Interviewer: The target is an acyl carrier protein from Actinomadura: MEVSETQVLQGIGEIVEDIIGVPADGLTLDTHLVDDRGLDSLAMVELGFALEDRFGVEIAEENIKDLVVVRDMVGYVLDRAARVAS

The starting nanobody, numbered sequentially along its chain, is: QVQLVESGGGSVQAGGSLRLSCAASGNISSIKTMGWFRQAPGKEREGVAALVPRKDLTYYADSVKGRFTVSLDNAKNTVYLQMNSLKPEDTALYYCAANSRYVIYRWSNPEKYAYWGQGTQVTVSA

Backbone model:
Amino acid sequence: MEVSETQVLQGIGEIVEDIIGVPADGLTLDTHLVDDRGLDSLAMVELGFALEDRFGVEIAEENIKDLVVVRDMVGYVLDRAARVAS
Amino acid sequence: QVQLVESGGGSVQAGGSLRLSCAASGNISSIKTMGWFRQAPGKEREGVAALVPRKDLTYYADSVKGRFTVSLDNAKNTVYLQMNSLKPEDTALYYCAANSRYVIYRWSNPEKYAYWGQGTQVTVSA
Repeated sequence: MEVSETQVLQGIGEIVEDIIGVPADGLTLDTHLVDDRGLDSLAMVELGFALEDRFGVEIAEENIKDLVVVRDMVGYVLDRAARVAS
Repeated sequence: QVQLVESGGGSVQAGGSLRLSCAASGNISSIKTMGWFRQAPGKEREGVAALVPRKDLTYYADSVKGRFTVSLDNAKNTVYLQMNSLKPEDTALYYCAANSRYVIYRWSNPEKYAYWGQGTQVTVSA
């Protein structure tokens, strides 16, 4: 499956909304998931697991908790997806 | 859909033990999170324990840590709650709950769970 930046960004927004229970409208590559959207460490882990399922990738839990800017999370998911798609 | 049926409730004296069972049926391959909740009369439903089997994660309310253990028997599609060192304040109707998505953030929030059993009564006398 070929995965795009737009698909991953949209996926993050939908999953964050599901996790925290409030609309995630206006989420951008520059959004800080912790500071701007209030995700704590458990929410970040849940986000990573949900992305793993949605995009069919393997995501190391220890790597997810530090990817708090959306751009960094998107880049990580795209990198993992490229490894699967080869 | 998923159906959940609790069993194993009953009456026990303080200090005793009980094991609750939650048998799952239906589209159970879709379930990623299972949990135990309880509700005493006149109180809100509260989270007791949760299990994310595919990630080998378990969570417990502080009030039950060290006394309760959640586990899964994959062959029987049954989740257990082993309750040891029971106290009168553990008296409640106990519910099994499940969700098709991971529930980690605020795992103790009942609104996170889509499927529920009917409950089984646990009564702990002094």

Designer: None of these binders has been made or tested, so every structure and binding effect is a prediction.

Interviewer: Is predicted binding tighter or looser after the binder swaps p.Tyr102Phe and p.Tyr105Leu?

Designer: Far looser, so the starting design remains our reference. Both tyrosines sit in CDR3. Tyr102 rests on target Phe49 and Asp53, while Tyr105 lies against target Ile19, Ile20, Asp40 and Ala43. The mutant loses a hydroxyl at one position and a whole ring at the other, and has no reliable bound pose.

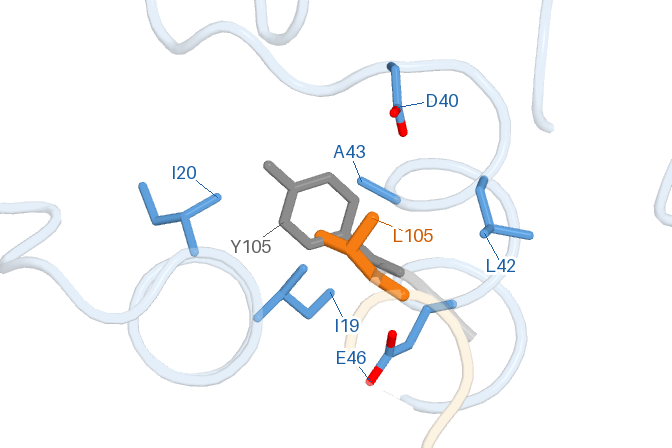
The p.Tyr105Leu swap, with the old side chain gray, the new one orange, and target residues including Ile19, Asp40 and Ala43 blue. Each close-up shows one of several predicted models, with close polar atoms joined by dashes; the description keeps to bonds found in a majority of the models.

Interviewer: Assume p.Ile104Arg is introduced. Is binding predicted to drop?

Designer: Yes, it's predicted to drop sharply. Ile104 in CDR3 nestles against target Leu42, Glu46 and Phe49, and its backbone hydrogen-bonds to Glu46. The mutant can't be placed with confidence, which suggests this largely greasy patch is a poor home for a long, charged side chain.

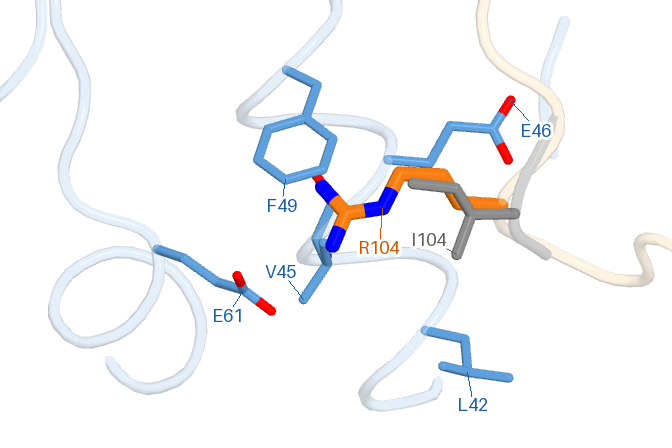
The p.Ile104Arg mutant overlaid on the reference pose, near target Leu42, Val45, Glu46 and Phe49.

Interviewer: Is predicted binding lower or higher after p.Tyr105Leu alone?

Designer: Lower. Leucine keeps the backbone hydrogen bond to target Glu46 and still touches Ile19, but loses Ile20, Asp40 and Ala43. Binder Lys112 also shifts from the backbone of target Ile19 to Asp18, forming a salt bridge. That apparently can't make up for the surface the ring covers.

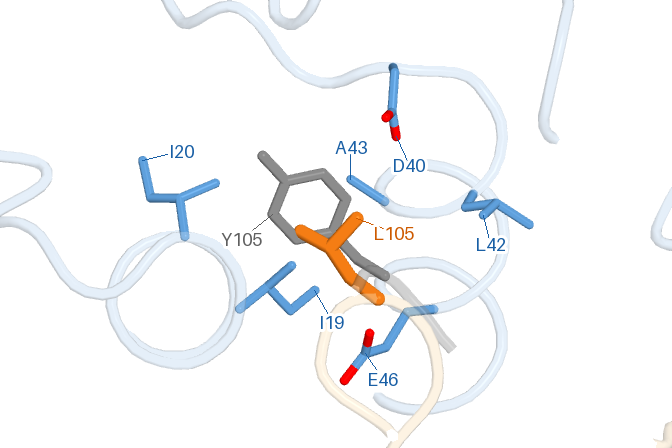
The p.Tyr105Leu swap beside target Ile19, Ile20, Asp40 and Ala43.

Interviewer: Tighter or looser with a bigger ring, p.Tyr105Trp?

Designer: Looser, as modelled. Tryptophan holds on to target Ile19, Ile20 and Ala43 but trades Asp40 for Leu42, while binder Arg101 adds packing against target Asp18. Tyrosine's polar tip may suit the Asp40 edge better, though the contacts don't settle it.

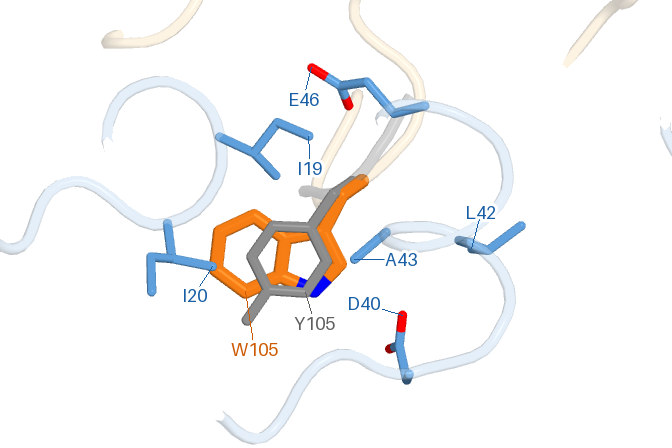
The p.Tyr105Trp swap among target Ile19, Ile20, Asp40, Leu42 and Ala43.

Interviewer: Suppose p.Arg101Lys and p.Tyr105Arg come together. Is binding predicted to drop?

Designer: Yes, predicted to drop. Binder Arg105 gains a salt bridge to target Asp40 and a hydrogen bond to the Ile19 backbone, but stops packing against Ile19 and Ile20. Elsewhere in CDR3, position 101 loses its salt bridge to target Asp18, and Lys112 its bond to target Ile19. The cost can't be assigned to either swap alone.

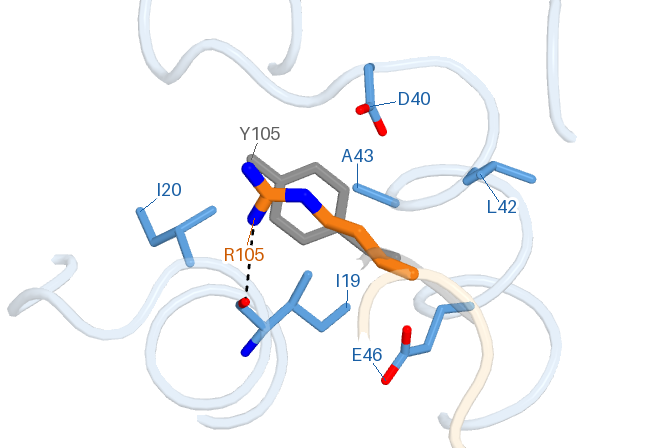
The p.Tyr105Arg swap with target Ile19, Ile20, Asp40 and Ala43.

Interviewer: Is computed binding lower or higher after p.Leu57Ala?

Designer: Lower. Leu57 in CDR2 leans on target Phe49, whereas alanine makes no lasting contact. A methyl group is probably too short to help cover that aromatic ring.

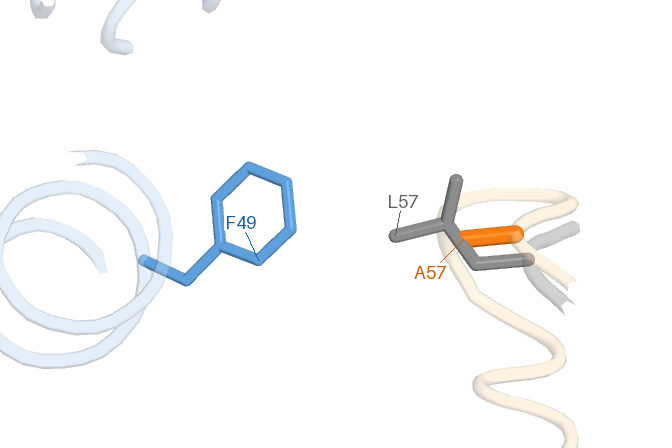
The p.Leu57Ala swap and target Phe49.

Interviewer: Tighter or looser after p.Ile104Gly?

Designer: Much looser in the prediction, with no dependable pose. Glycine removes the side chain that meets target Leu42, Glu46 and Phe49. It could still form a backbone hydrogen bond, but it offers little packing and probably makes the loop floppier.

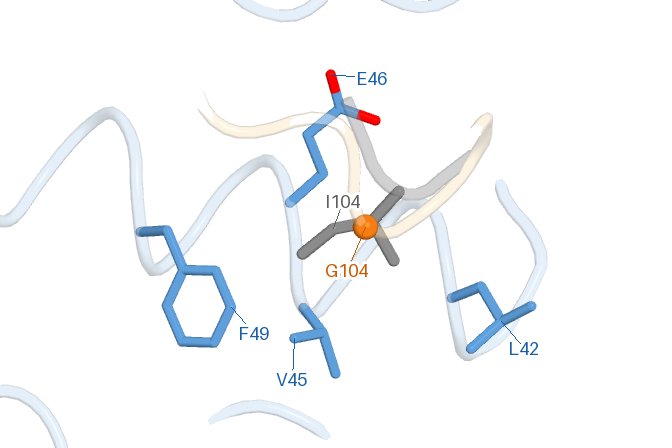
The p.Ile104Gly swap facing target Leu42, Val45, Glu46 and Phe49.

Interviewer: Assume p.Tyr102Lys and p.Lys112Leu are introduced. Is binding expected to fall?

Designer: Yes, it's expected to fall steeply, and the binder's placement becomes uncertain. One swap removes the ring lying on target Phe49 and Asp53, and the other removes the amine that bonds to the backbone of target Ile19. Either loss could matter.

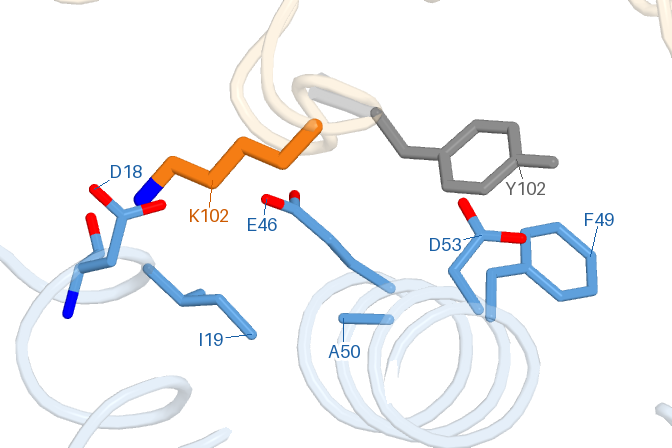
The p.Tyr102Lys swap overlaid on the reference pose, with target residues including Phe49, Ala50 and Asp53.

Interviewer: Is predicted binding lower or higher after p.Ile104Leu?

Designer: Higher, and this mutant becomes the reference. Leucine preserves the packing on target Leu42, Glu46 and Phe49, along with the backbone hydrogen bond, and also reaches Val45. It is the same size as isoleucine but branches farther from the backbone, which seems to fit this helix face better.

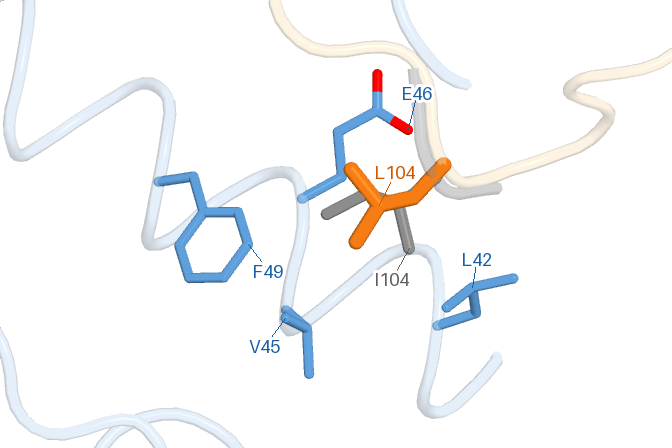
The p.Ile104Leu swap facing target Leu42, Val45, Glu46 and Phe49.

Interviewer: Tighter or looser after adding p.Tyr102Arg?

Designer: Far looser, by prediction. In this reference, binder Tyr102 lies against target Phe49. Arginine might in principle pair with nearby target Asp53, but no convincing pose emerges. I infer that its charge is a poor substitute for the ring's packing.

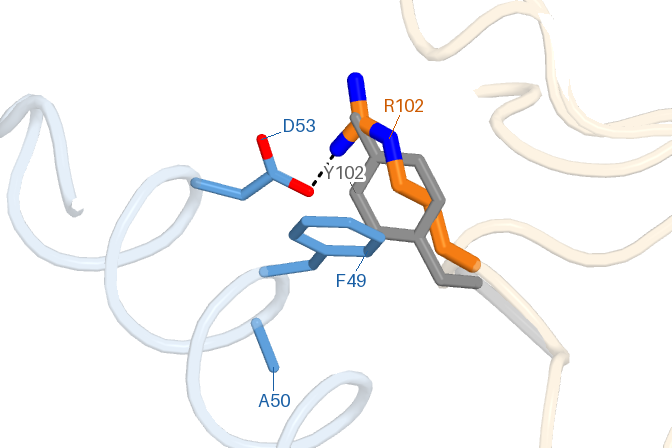
The p.Tyr102Arg swap near target Phe49, Ala50 and Asp53.

Interviewer: Suppose p.Lys112Arg goes in. Is binding predicted to drop?

Designer: No, it's predicted to rise, so Arg112 joins Leu104 in the reference. This CDR3 position exchanges a hydrogen bond to the backbone of target Ile19 for salt bridges to target Asp18 and Glu46. Arginine's broad charged group can span both acids, which plausibly outweighs binder Tyr105 losing touch with target Ile20.

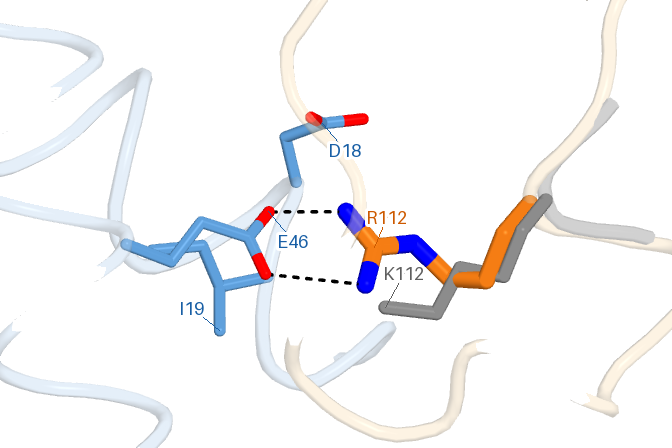
The p.Lys112Arg swap with target Asp18, Ile19 and Glu46.

Interviewer: Is modelled binding lower or higher after p.Lys55Asp with p.Arg101Thr?

Designer: Much lower, without a trustworthy pose. Lys55 in CDR2 rests on target Phe49 and pairs with Glu52, while binder Arg101 pairs with target Asp18. The swaps remove both positive charges, and the new aspartate may be repelled by this acidic surface. Their effects can't be separated.

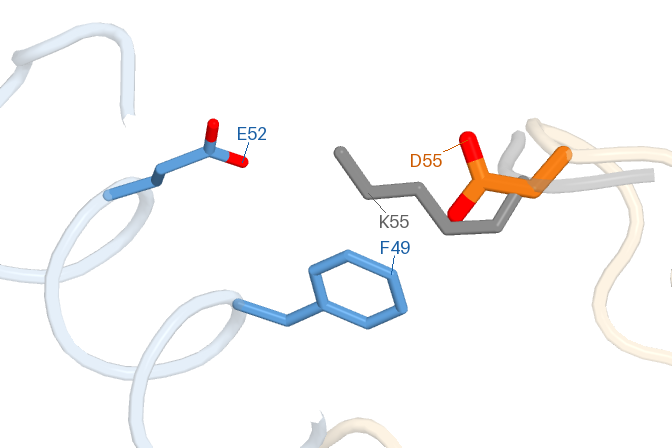
The p.Lys55Asp swap overlaid on the reference pose, beside target Phe49 and Glu52.

Interviewer: Tighter or looser after p.Val103Asn?

Designer: Predicted to be far looser. Either residue at this CDR3 position only grazes target Glu46. The mutant even gains packing, with binder Leu57, Tyr59 and Tyr105 meeting target Phe49, Leu42 and Ile20 respectively. The contacts don't explain the result, though valine may help shape the loop.

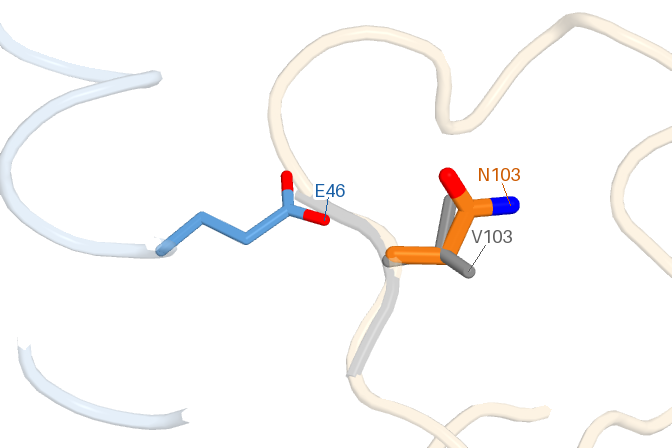
The p.Val103Asn swap and target Glu46.

Interviewer: Assume p.Tyr102His and p.Leu104Gly arrive together. Is binding predicted to weaken?

Designer: Yes, predicted to weaken greatly, with no clear bound arrangement. Histidine offers target Phe49 and Asp53 a smaller, more polar ring, and glycine gives up leucine's packing on target Leu42, Val45, Glu46 and Phe49. Glycine there is already very costly alone in the starting design, so this says little about histidine.

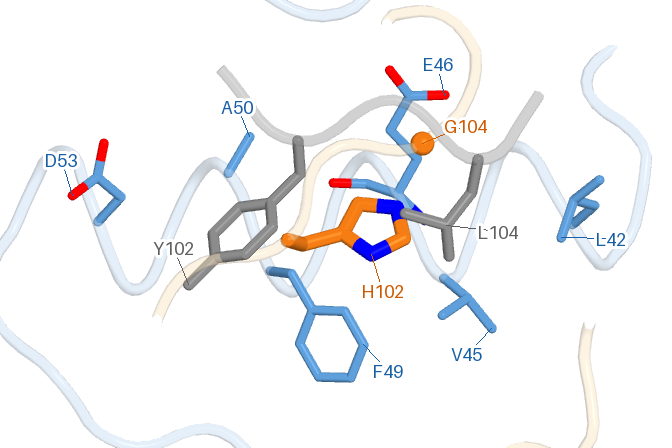
The p.Tyr102His and p.Leu104Gly swaps along target Leu42, Val45, Glu46, Phe49 and Asp53.

Interviewer: Is expected binding lower or higher after p.Tyr102Glu?

Designer: Far lower, and the mutant can't be positioned reliably. The ring against target Phe49 gives way to a negative charge that would sit near target Asp53. Lost packing and repulsion probably both contribute.

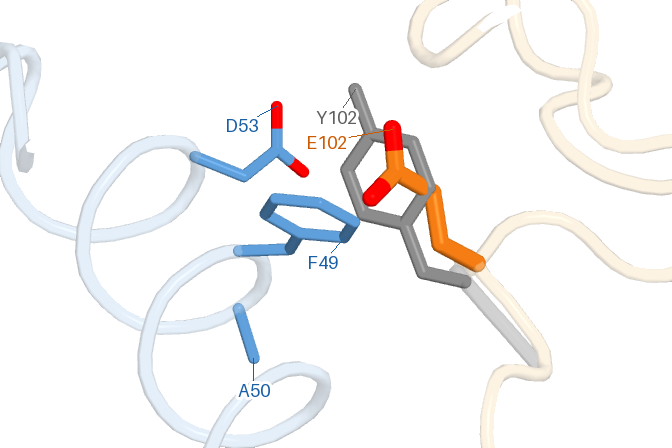
The p.Tyr102Glu mutant overlaid on the reference pose, near target Phe49, Ala50 and Asp53.

Interviewer: Tighter or looser after p.Tyr102Lys plus p.Tyr105His?

Designer: Looser, as computed. Binder Lys102 still touches target Phe49 and forms a salt bridge with Asp53, but Lys32 in CDR1 loses its own bridge to that aspartate. Binder His105 keeps target Ile19 and Ala43 but loses Asp40. Binder Arg106 gains a hydrogen bond to the backbone of target Asp18, while binder Arg101 approaches the like-charged target Arg54. The new polar contacts seem too little to repay the losses.

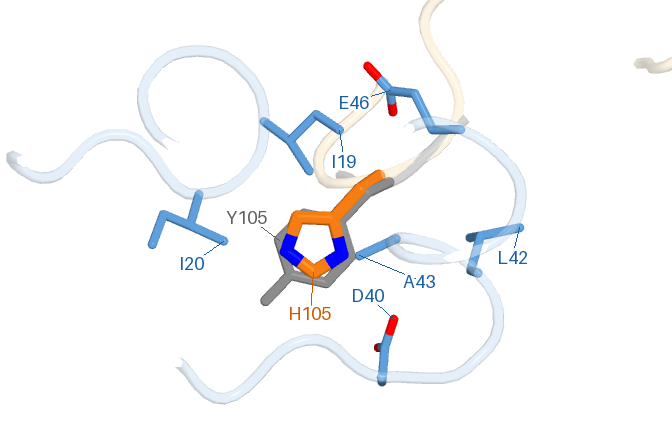
The p.Tyr105His swap beside target Ile19, Asp40, Ala43 and Glu46.

Interviewer: Suppose we have p.Tyr102Leu and p.Leu104His. Is binding predicted to drop?

Designer: Yes, a large drop is predicted, and the pose is unresolved. In the reference, both binder residues press on target Phe49. The mutant loses the flat ring at 102 and offers a polar side chain to target Leu42 and Val45, and either change could spoil the fit.

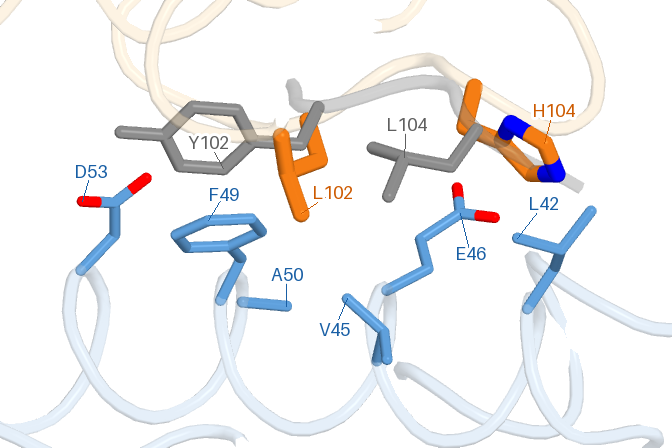
The p.Tyr102Leu and p.Leu104His swaps along target Leu42, Val45, Phe49 and Asp53.

Interviewer: Is predicted binding lower or higher after p.Lys32Arg with p.Arg101Lys?

Designer: Higher, and both swaps enter the reference. Binder Arg32 keeps the salt bridge to target Asp53, binder Lys101 keeps the one to target Asp18, and each now also packs against its partner. The charges are unchanged, so a snugger fit is the likely reason, though neither swap can take the credit alone.

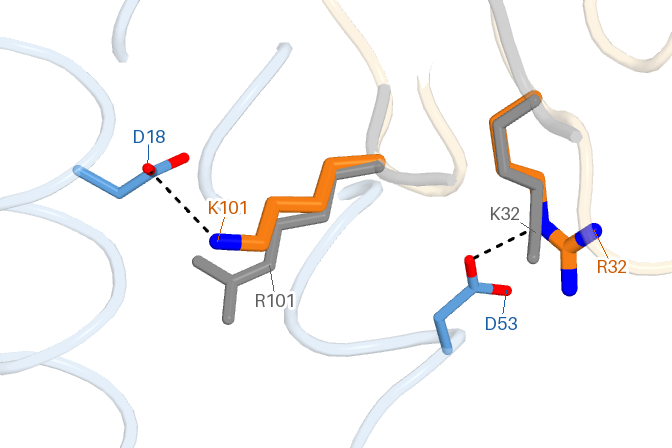
The p.Lys32Arg and p.Arg101Lys swaps with target Asp53 and Asp18.

Interviewer: Tighter or looser after p.Tyr105Ile and p.Arg106Lys?

Designer: Looser in the prediction, so neither is kept. Binder Ile105 retains the backbone hydrogen bond to target Glu46 but loses the packing on Ile19, Asp40 and Ala43. Binder position 106 only brushes target Ile20 with either residue. The visible loss is at 105, although the pair doesn't isolate it.

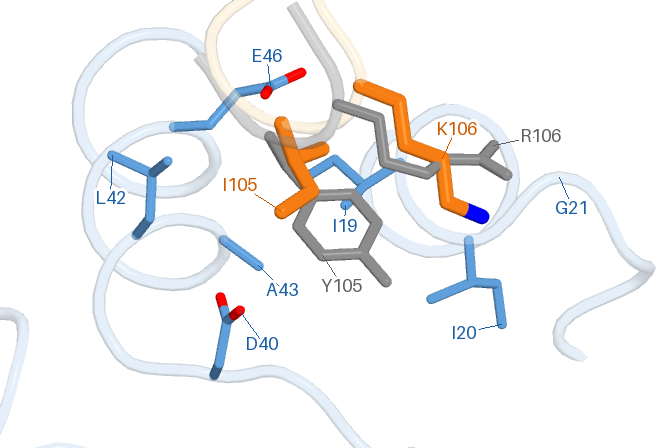
The p.Tyr105Ile and p.Arg106Lys swaps near target Ile19, Ile20, Asp40, Ala43 and Glu46.

Interviewer: Which design comes out best overall?

Designer: The one carrying p.Lys32Arg, p.Arg101Lys, p.Ile104Leu and p.Lys112Arg. It is predicted to bind far better than the start, with a confidently modelled interface. Its sequence is: QVQLVESGGGSVQAGGSLRLSCAASGNISSIRTMGWFRQAPGKEREGVAALVPRKDLTYYADSVKGRFTVSLDNAKNTVYLQMNSLKPEDTALYYCAANSKYVLYRWSNPERYAYWGQGTQVTVSA

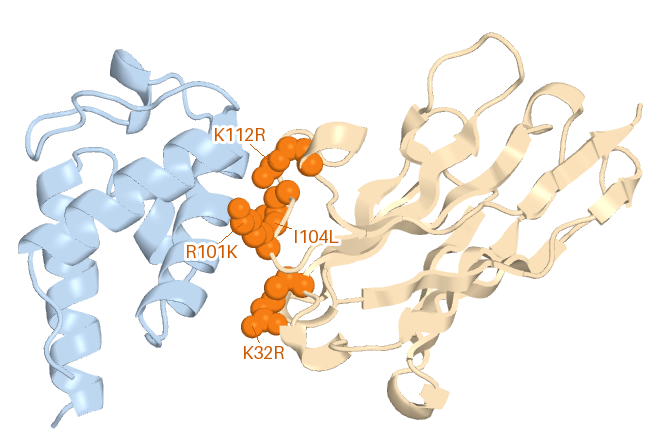
The whole final complex, with the target pale blue, the binder pale orange and the side chains that differ from the start as orange spheres.

Interviewer: What does this target want from a binder?

Designer: The predictions favor a closely packed CDR3 core surrounded by positive charges. In the core, they favor leucine at 104 against target Leu42, Val45, Glu46 and Phe49, tyrosine at 102 against target Phe49 and Asp53, and tyrosine at 105 across target Ile19, Asp40 and Ala43. The binder backbone at 104 and 105 hydrogen-bonds to target Glu46.

Around that core, they favor binder Arg32 for target Asp53, binder Lys55 for target Glu52, binder Lys101 for target Asp18, and binder Arg112 for target Asp18 and Glu46.

They argue against putting charge into the core, even where a salt bridge forms, and against glycine at 104 or stripping positive charges from the rim. They also favor keeping binder Val103 and Leu57, although neither makes a firm contact in the final model. Every swap that is kept preserves the side chain's chemical character while adjusting its shape or reach.